# Side-chain changes in a minibinder against an archaeal HicB-like antitoxin

The target was an archaeal protein containing a HicB-like antitoxin domain.

Target sequence: MRLYAILWKEGNLFFIKEFFTGLTTQGKTMDKAVENMREAVRMYLERMPEVLEEIEEKDVVGVVNIEIDALFDEDPLESTDSP

Starting binder sequence: DNKYDYTVDAVVADGVLVVEQGGERREFPVSSSDELVAHLKEVLAELGIEMPEAIANFIKGEFRKLRPGYELVNLFSYSKKEDFLVLVVAFRPQ

All structures and binding outcomes described here were predicted by computer rather than measured.

## 1. S to L at position 33

Binder S33, in helix 1, had no stable contact with the target. Changing it to L was computed to be unfavorable. L33 found no steady partner either, and new packing elsewhere, of binder A90 on target Y44 and binder R92 on target M48, did not explain the decline.

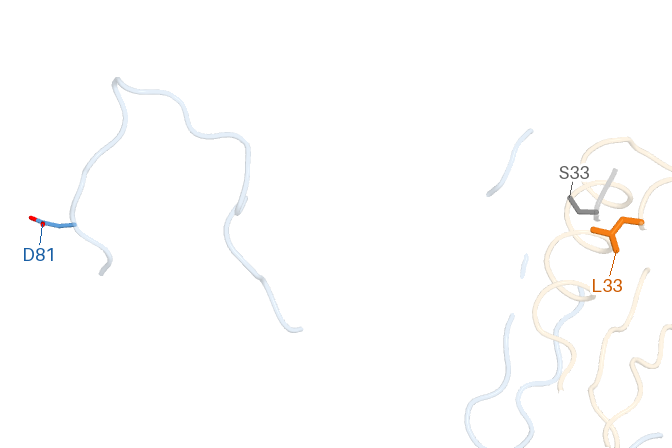
S to L at position 33 near target D81, with the old side chain gray, the new one orange and the target blue. Only one of the repeated predictions is pictured each time, with dashes for its possible hydrogen bonds; the text goes by what most predictions agree on, which may be fewer bonds.

## 2. V to S at position 89

In binder strand 5, V89 formed a backbone-to-backbone hydrogen bond with target T24. With S there, computed binding went up sharply, and this mutant became the running best. The bond persisted, while binder A54 settled against target E10 and F15. The smaller side chain may have let the proteins fit together more closely.

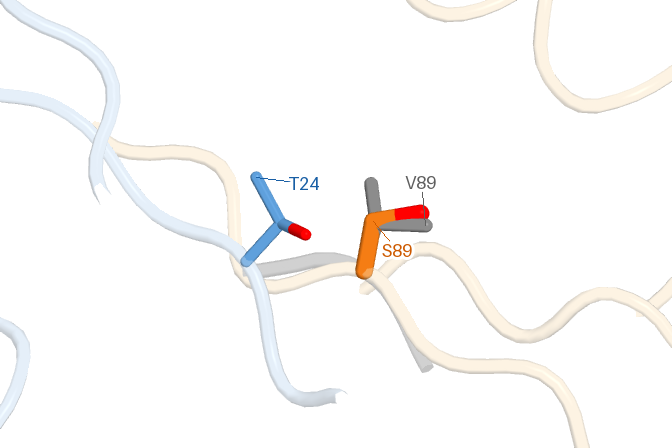
V to S at position 89, beside target T24.

## 3. F to Y at position 63

F63, in binder helix 2, lacked a steady target partner. Replacing it with Y left computed binding about the same, so F stayed. Binder E82 gained a backbone hydrogen bond to target K28, but Y63 remained unengaged, which probably made its hydroxyl unimportant.

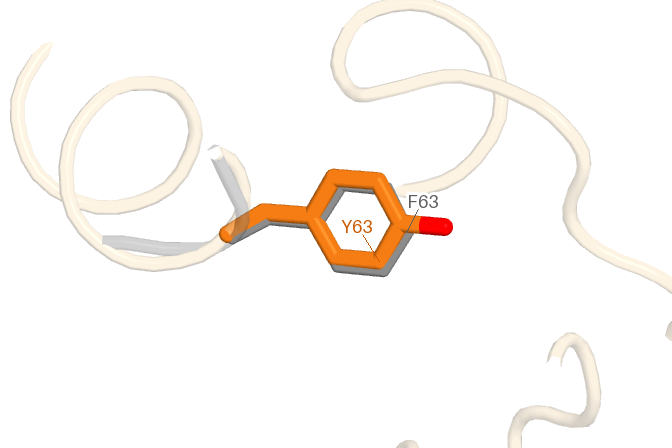
F to Y at position 63, with no target residue near enough to draw.

## 4. V to F at position 86

V86, on binder strand 5, rested against target N36. The F mutant was predicted to bind far more weakly. Its ring touched target T25 as well as N36, but binder I55 lost target Q26 and binder F84 lost target L13. The extra bulk probably pried neighboring contacts apart.

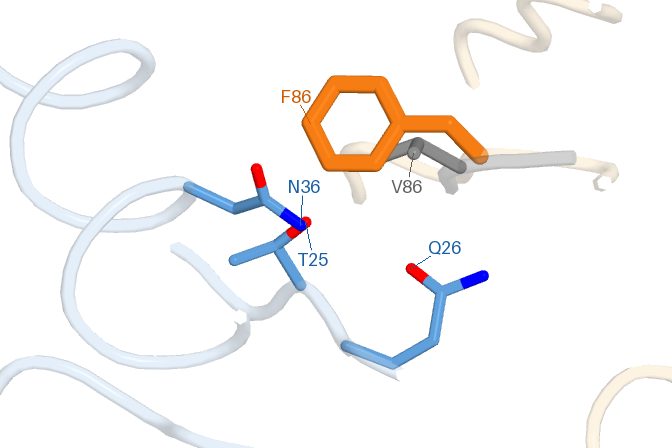
V to F at position 86, with target T25, Q26 and N36.

## 5. L to Y at position 87

A backbone hydrogen bond linked binder L87 to target T25. Introducing Y was predicted to diminish binding greatly. That bond survived, so the contacts offered no explanation, although a rigid aromatic ring may have fitted poorly here.

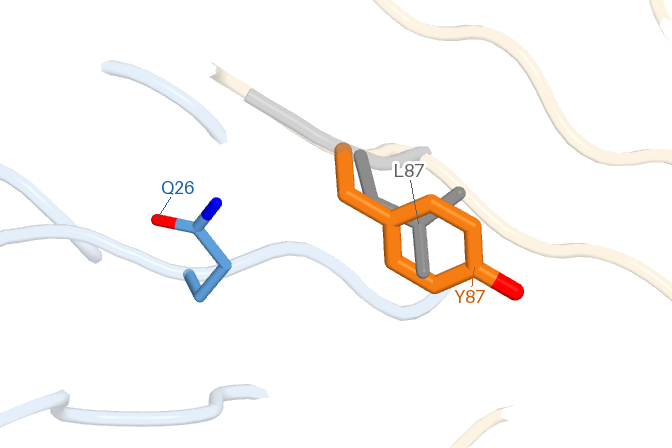
L to Y at position 87, next to target Q26.

## 6. I to H at position 55 and F to Y at position 58

In binder helix 2, I55 lay against target L13 and Q26, and F58 against target W8, F15 and T24. Computed binding went down for the double mutant. Y58 kept its packing and hydrogen-bonded to T24, but H55 lost L13, and binder L85 lost its backbone bond to target Q26. Added polarity probably suited this hydrophobic patch poorly, though neither mutation was tested alone.

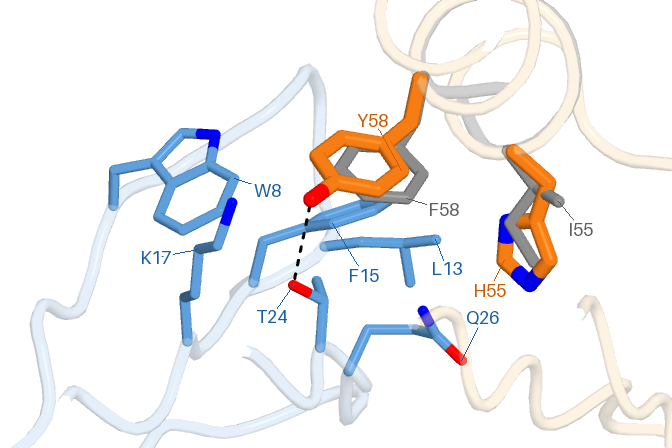
I to H at position 55 and F to Y at position 58, among target W8, L13, F15, K17, T24 and Q26.

## 7. F to H at position 58

This mutation changed only binder F58, the ring touching target W8, F15 and T24. It was computed to be unfavorable. H58 reached the same residues, but its smaller, more polar ring was probably a poorer match for the target's aromatic side chains.

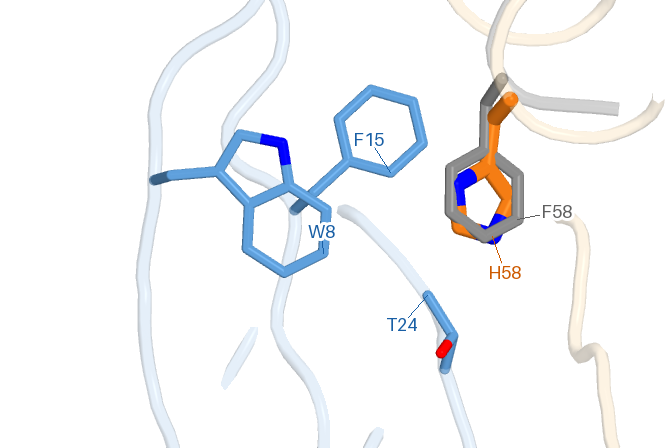
F to H at position 58, facing target W8, F15 and T24.

## 8. V to H at position 86

Binder V86, in contact with target N36, became H. The mutant was predicted to bind more weakly than the running best. H86 hydrogen-bonded to target T25 but left N36, and binder I55 parted from target Q26. The new bond apparently did not repay the lost packing.

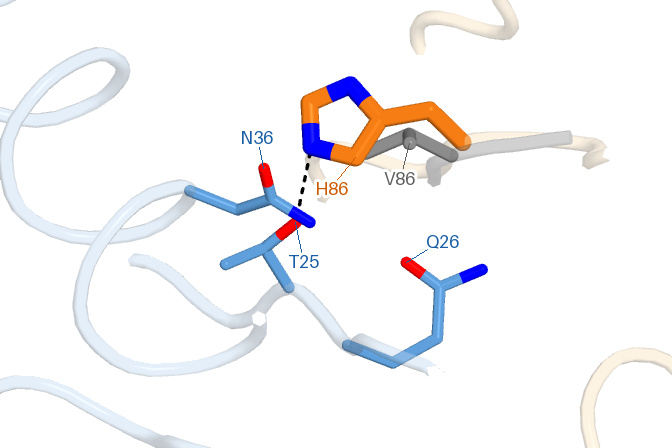
V to H at position 86, alongside target T25, Q26 and N36.

## 9. F to E at position 84

F84, on binder strand 5, touched target L13, G27 and K28. Substituting E was predicted to boost binding, and it joined S89 in the running best. E84 packed only against K28, while binder E82 gained a backbone hydrogen bond to K28 and a salt bridge with target K32. Negative charge likely suited this pair of lysines.

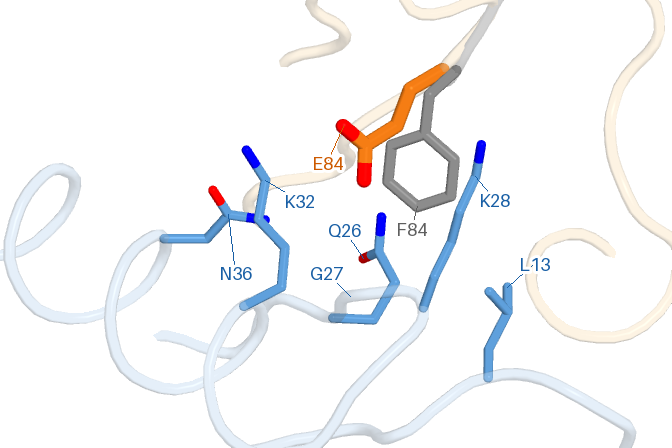
F to E at position 84, with target L13, Q26, G27, K28, K32 and N36.

## 10. S to R at position 89 and A to V at position 90

Binder S89 bonded to the backbone of target T24, while binder A90 only grazed target G22 and L23. Together, the mutations were predicted to diminish binding. R89 kept the bond and V90 packed against L23, but binder A54 lost target E10 and binder L85 lost its bond to target Q26. Bulk at 89 may have been responsible, though the two effects could not be separated.

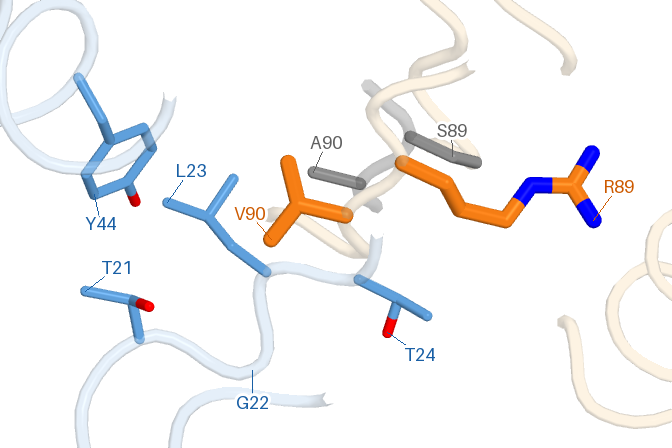
S to R at position 89 and A to V at position 90, near target T21, G22, L23, T24 and Y44.

## 11. K to R at position 3

Binder loop residue K3 had formed a salt bridge with target E39 in the starting design but had no lasting contact in the running best. With R, computed binding was essentially unchanged, and K was retained. R3 was similarly unattached. Binder E82 lost its salt bridge to target K32, suggesting that this bridge was dispensable.

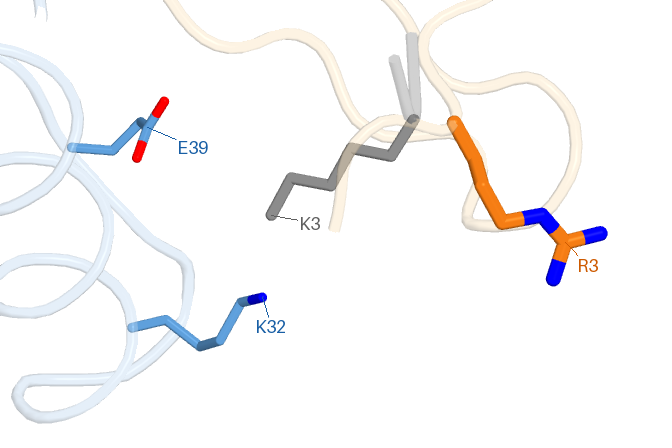
K to R at position 3, with target K32 and E39.

## 12. F to W at position 58

Binder F58, nestled against target W8, F15 and T24, was enlarged to W. Computed binding went down. W58 kept those partners, but backbone hydrogen bonds from binder E82 to target K28 and binder L85 to target Q26 disappeared. The larger ring may have displaced the binder's strand.

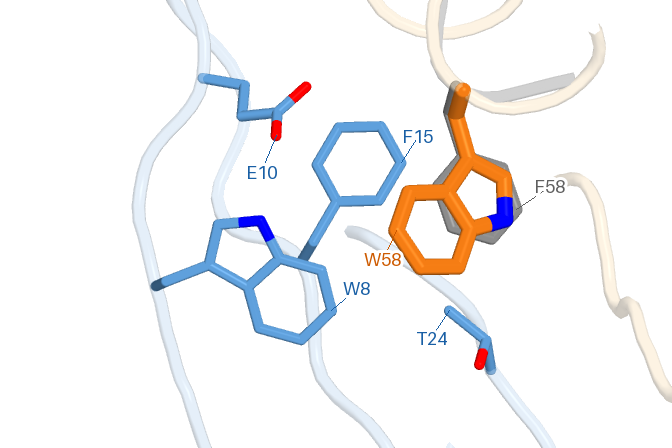
F to W at position 58, amid target W8, E10, F15 and T24.

## 13. L to P at position 87 and V to K at position 88

Binder L87 made backbone hydrogen bonds to target T25 and Q26, and binder V88 sat against target A40. This pair of mutations was computed to be highly unfavorable. The binder could not be placed reliably, leaving its contacts unknown. Either change could have hurt: proline lacks the backbone NH used in strand pairing, and lysine brings charge to a nonpolar contact.

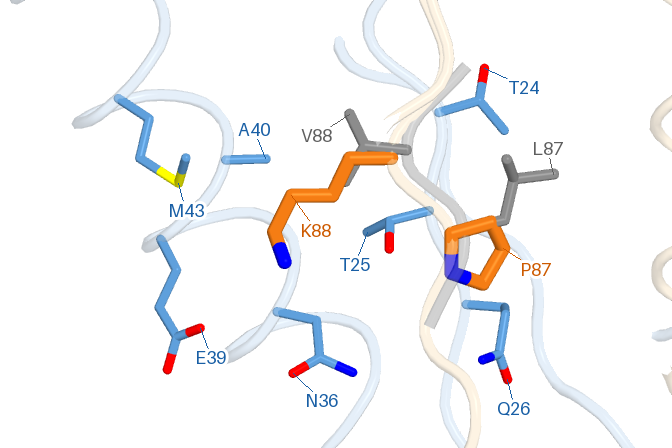
L to P at position 87 and V to K at position 88, with target T24, T25, Q26, N36, E39, A40 and M43.

## 14. S to F at position 89

Binder S89, whose backbone paired with target T24, became F. This mutant was predicted to bind more weakly. F89 held the bond and added packing on T24, but binder L85 lost its backbone bond to target Q26. As with V and R, the larger side chain seemed to fit less well than S.

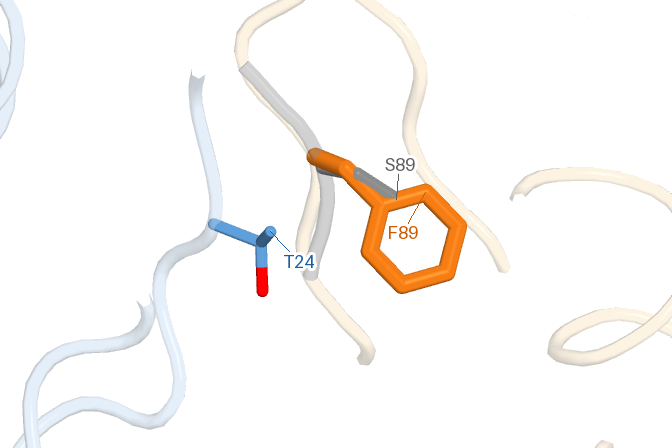
S to F at position 89, beside target T24.

## 15. F to V at position 58 and V to S at position 86

Binder F58 covered target W8, F15 and T24, while binder V86 met target N36. When both were shrunk, computed binding went down steeply. V58 retained only F15, S86 merely brushed target T25 and Q26, and binder E82 lost its links to target K28 and K32. Both sites were probably underfilled, though each mutation's share was unknown.

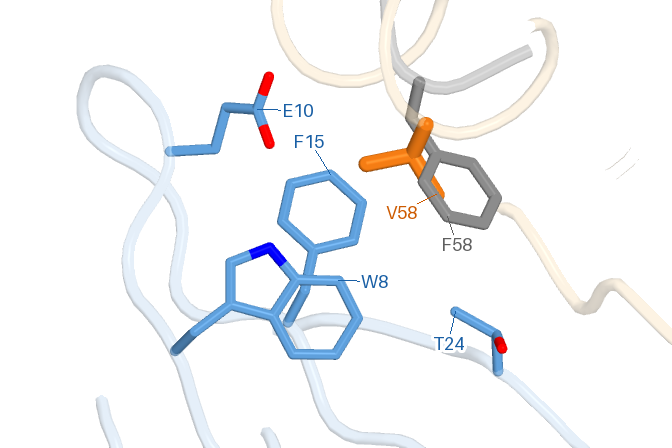
F to V at position 58, with target W8, E10, F15 and T24.

## 16. A to Q at position 54 and A to Y at position 90

A54 in binder helix 2 touched target E10 and F15, while A90 in strand 5 scarcely reached target G22 and L23. The double mutant was predicted to bind more tightly and became the running best. Q54 kept its contacts, added target L13 and hydrogen-bonded to target N12. Y90 lay against target L23 and Y44. The longer side chains plausibly filled unused space, but neither could be credited alone.

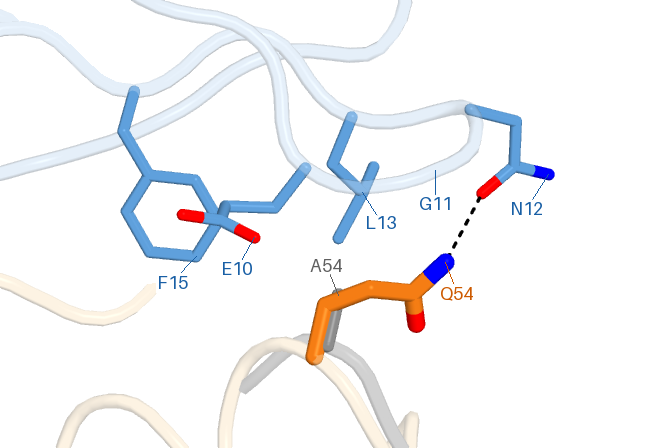
A to Q at position 54, near target E10, G11, N12, L13 and F15.

## 17. N to L at position 2

N2, in a binder loop, had no persistent target contact. Its mutation to L was computed to be roughly neutral and was not kept. L2 also stayed uninvolved, so its hydrophobic side chain presumably had little to offer.

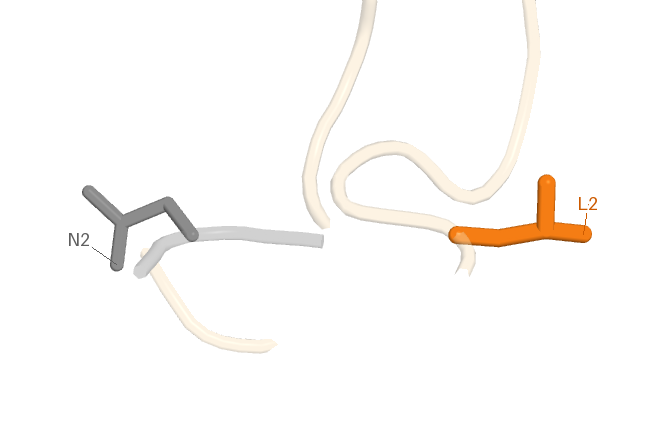
N to L at position 2, with the old binder overlaid on the new pose and no target residue close enough to show.

## 18. V to A at position 86

Binder V86, which leaned on target N36, was trimmed to A. The change was predicted to diminish binding. A86 only skimmed target Q26, while binder I55 lost target L13 and binder E82 lost its bond to target K28. Alanine was probably too small where F and H had been too large.

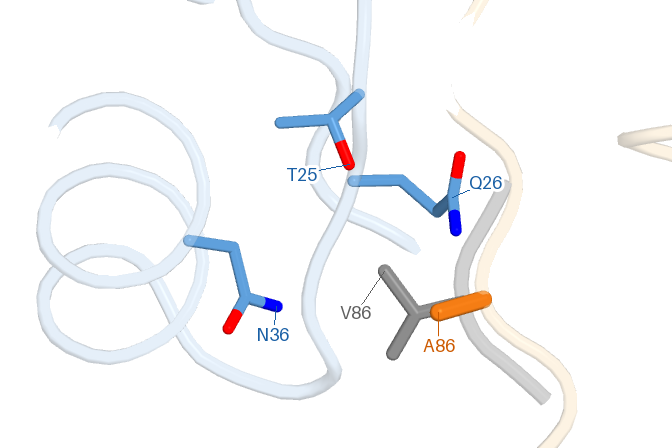
V to A at position 86, with target T25, Q26 and N36.

## The final design and what the target wants

Mutant 16 was the best overall and was predicted to bind far more tightly than the starting design. It carried A to Q at position 54, F to E at position 84, V to S at position 89 and A to Y at position 90.

Final sequence: DNKYDYTVDAVVADGVLVVEQGGERREFPVSSSDELVAHLKEVLAELGIEMPEQIANFIKGEFRKLRPGYELVNLFSYSKKEDELVLVSYFRPQ

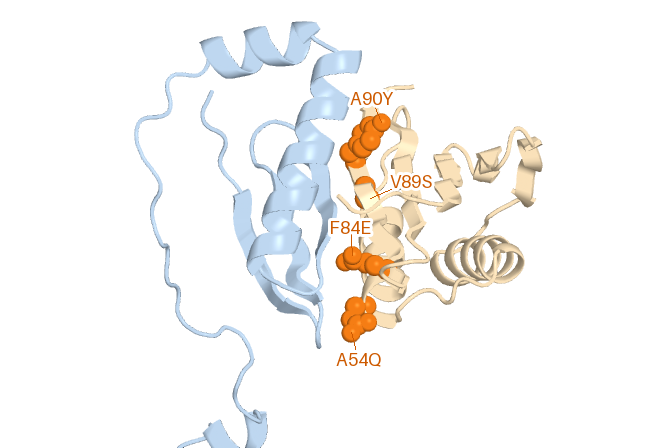
The final complex, with the target pale blue, the binder pale orange and side chains that differ from the start as orange spheres.

The predictions favored a binder strand paired with target T24 to Q26 through the backbones of L87 and S89. Along it, they preferred acidic E84 near target K28, medium-sized V86 against target N36, L over Y at 87, and a small serine at 89. Nonpolar V88 met target A40.

On binder helix 2, they favored hydrophobic I55 and F58 over the target patch formed by W8, L13 and F15. Polar Q54, reaching target N12, and aromatic Y90, reaching target L23 and Y44, were favored as a pair.

The predictions argued against resizing position 58 or 86, adding polarity to the hydrophobic patch, placing bulk at 89, or combining proline at 87 with lysine at 88.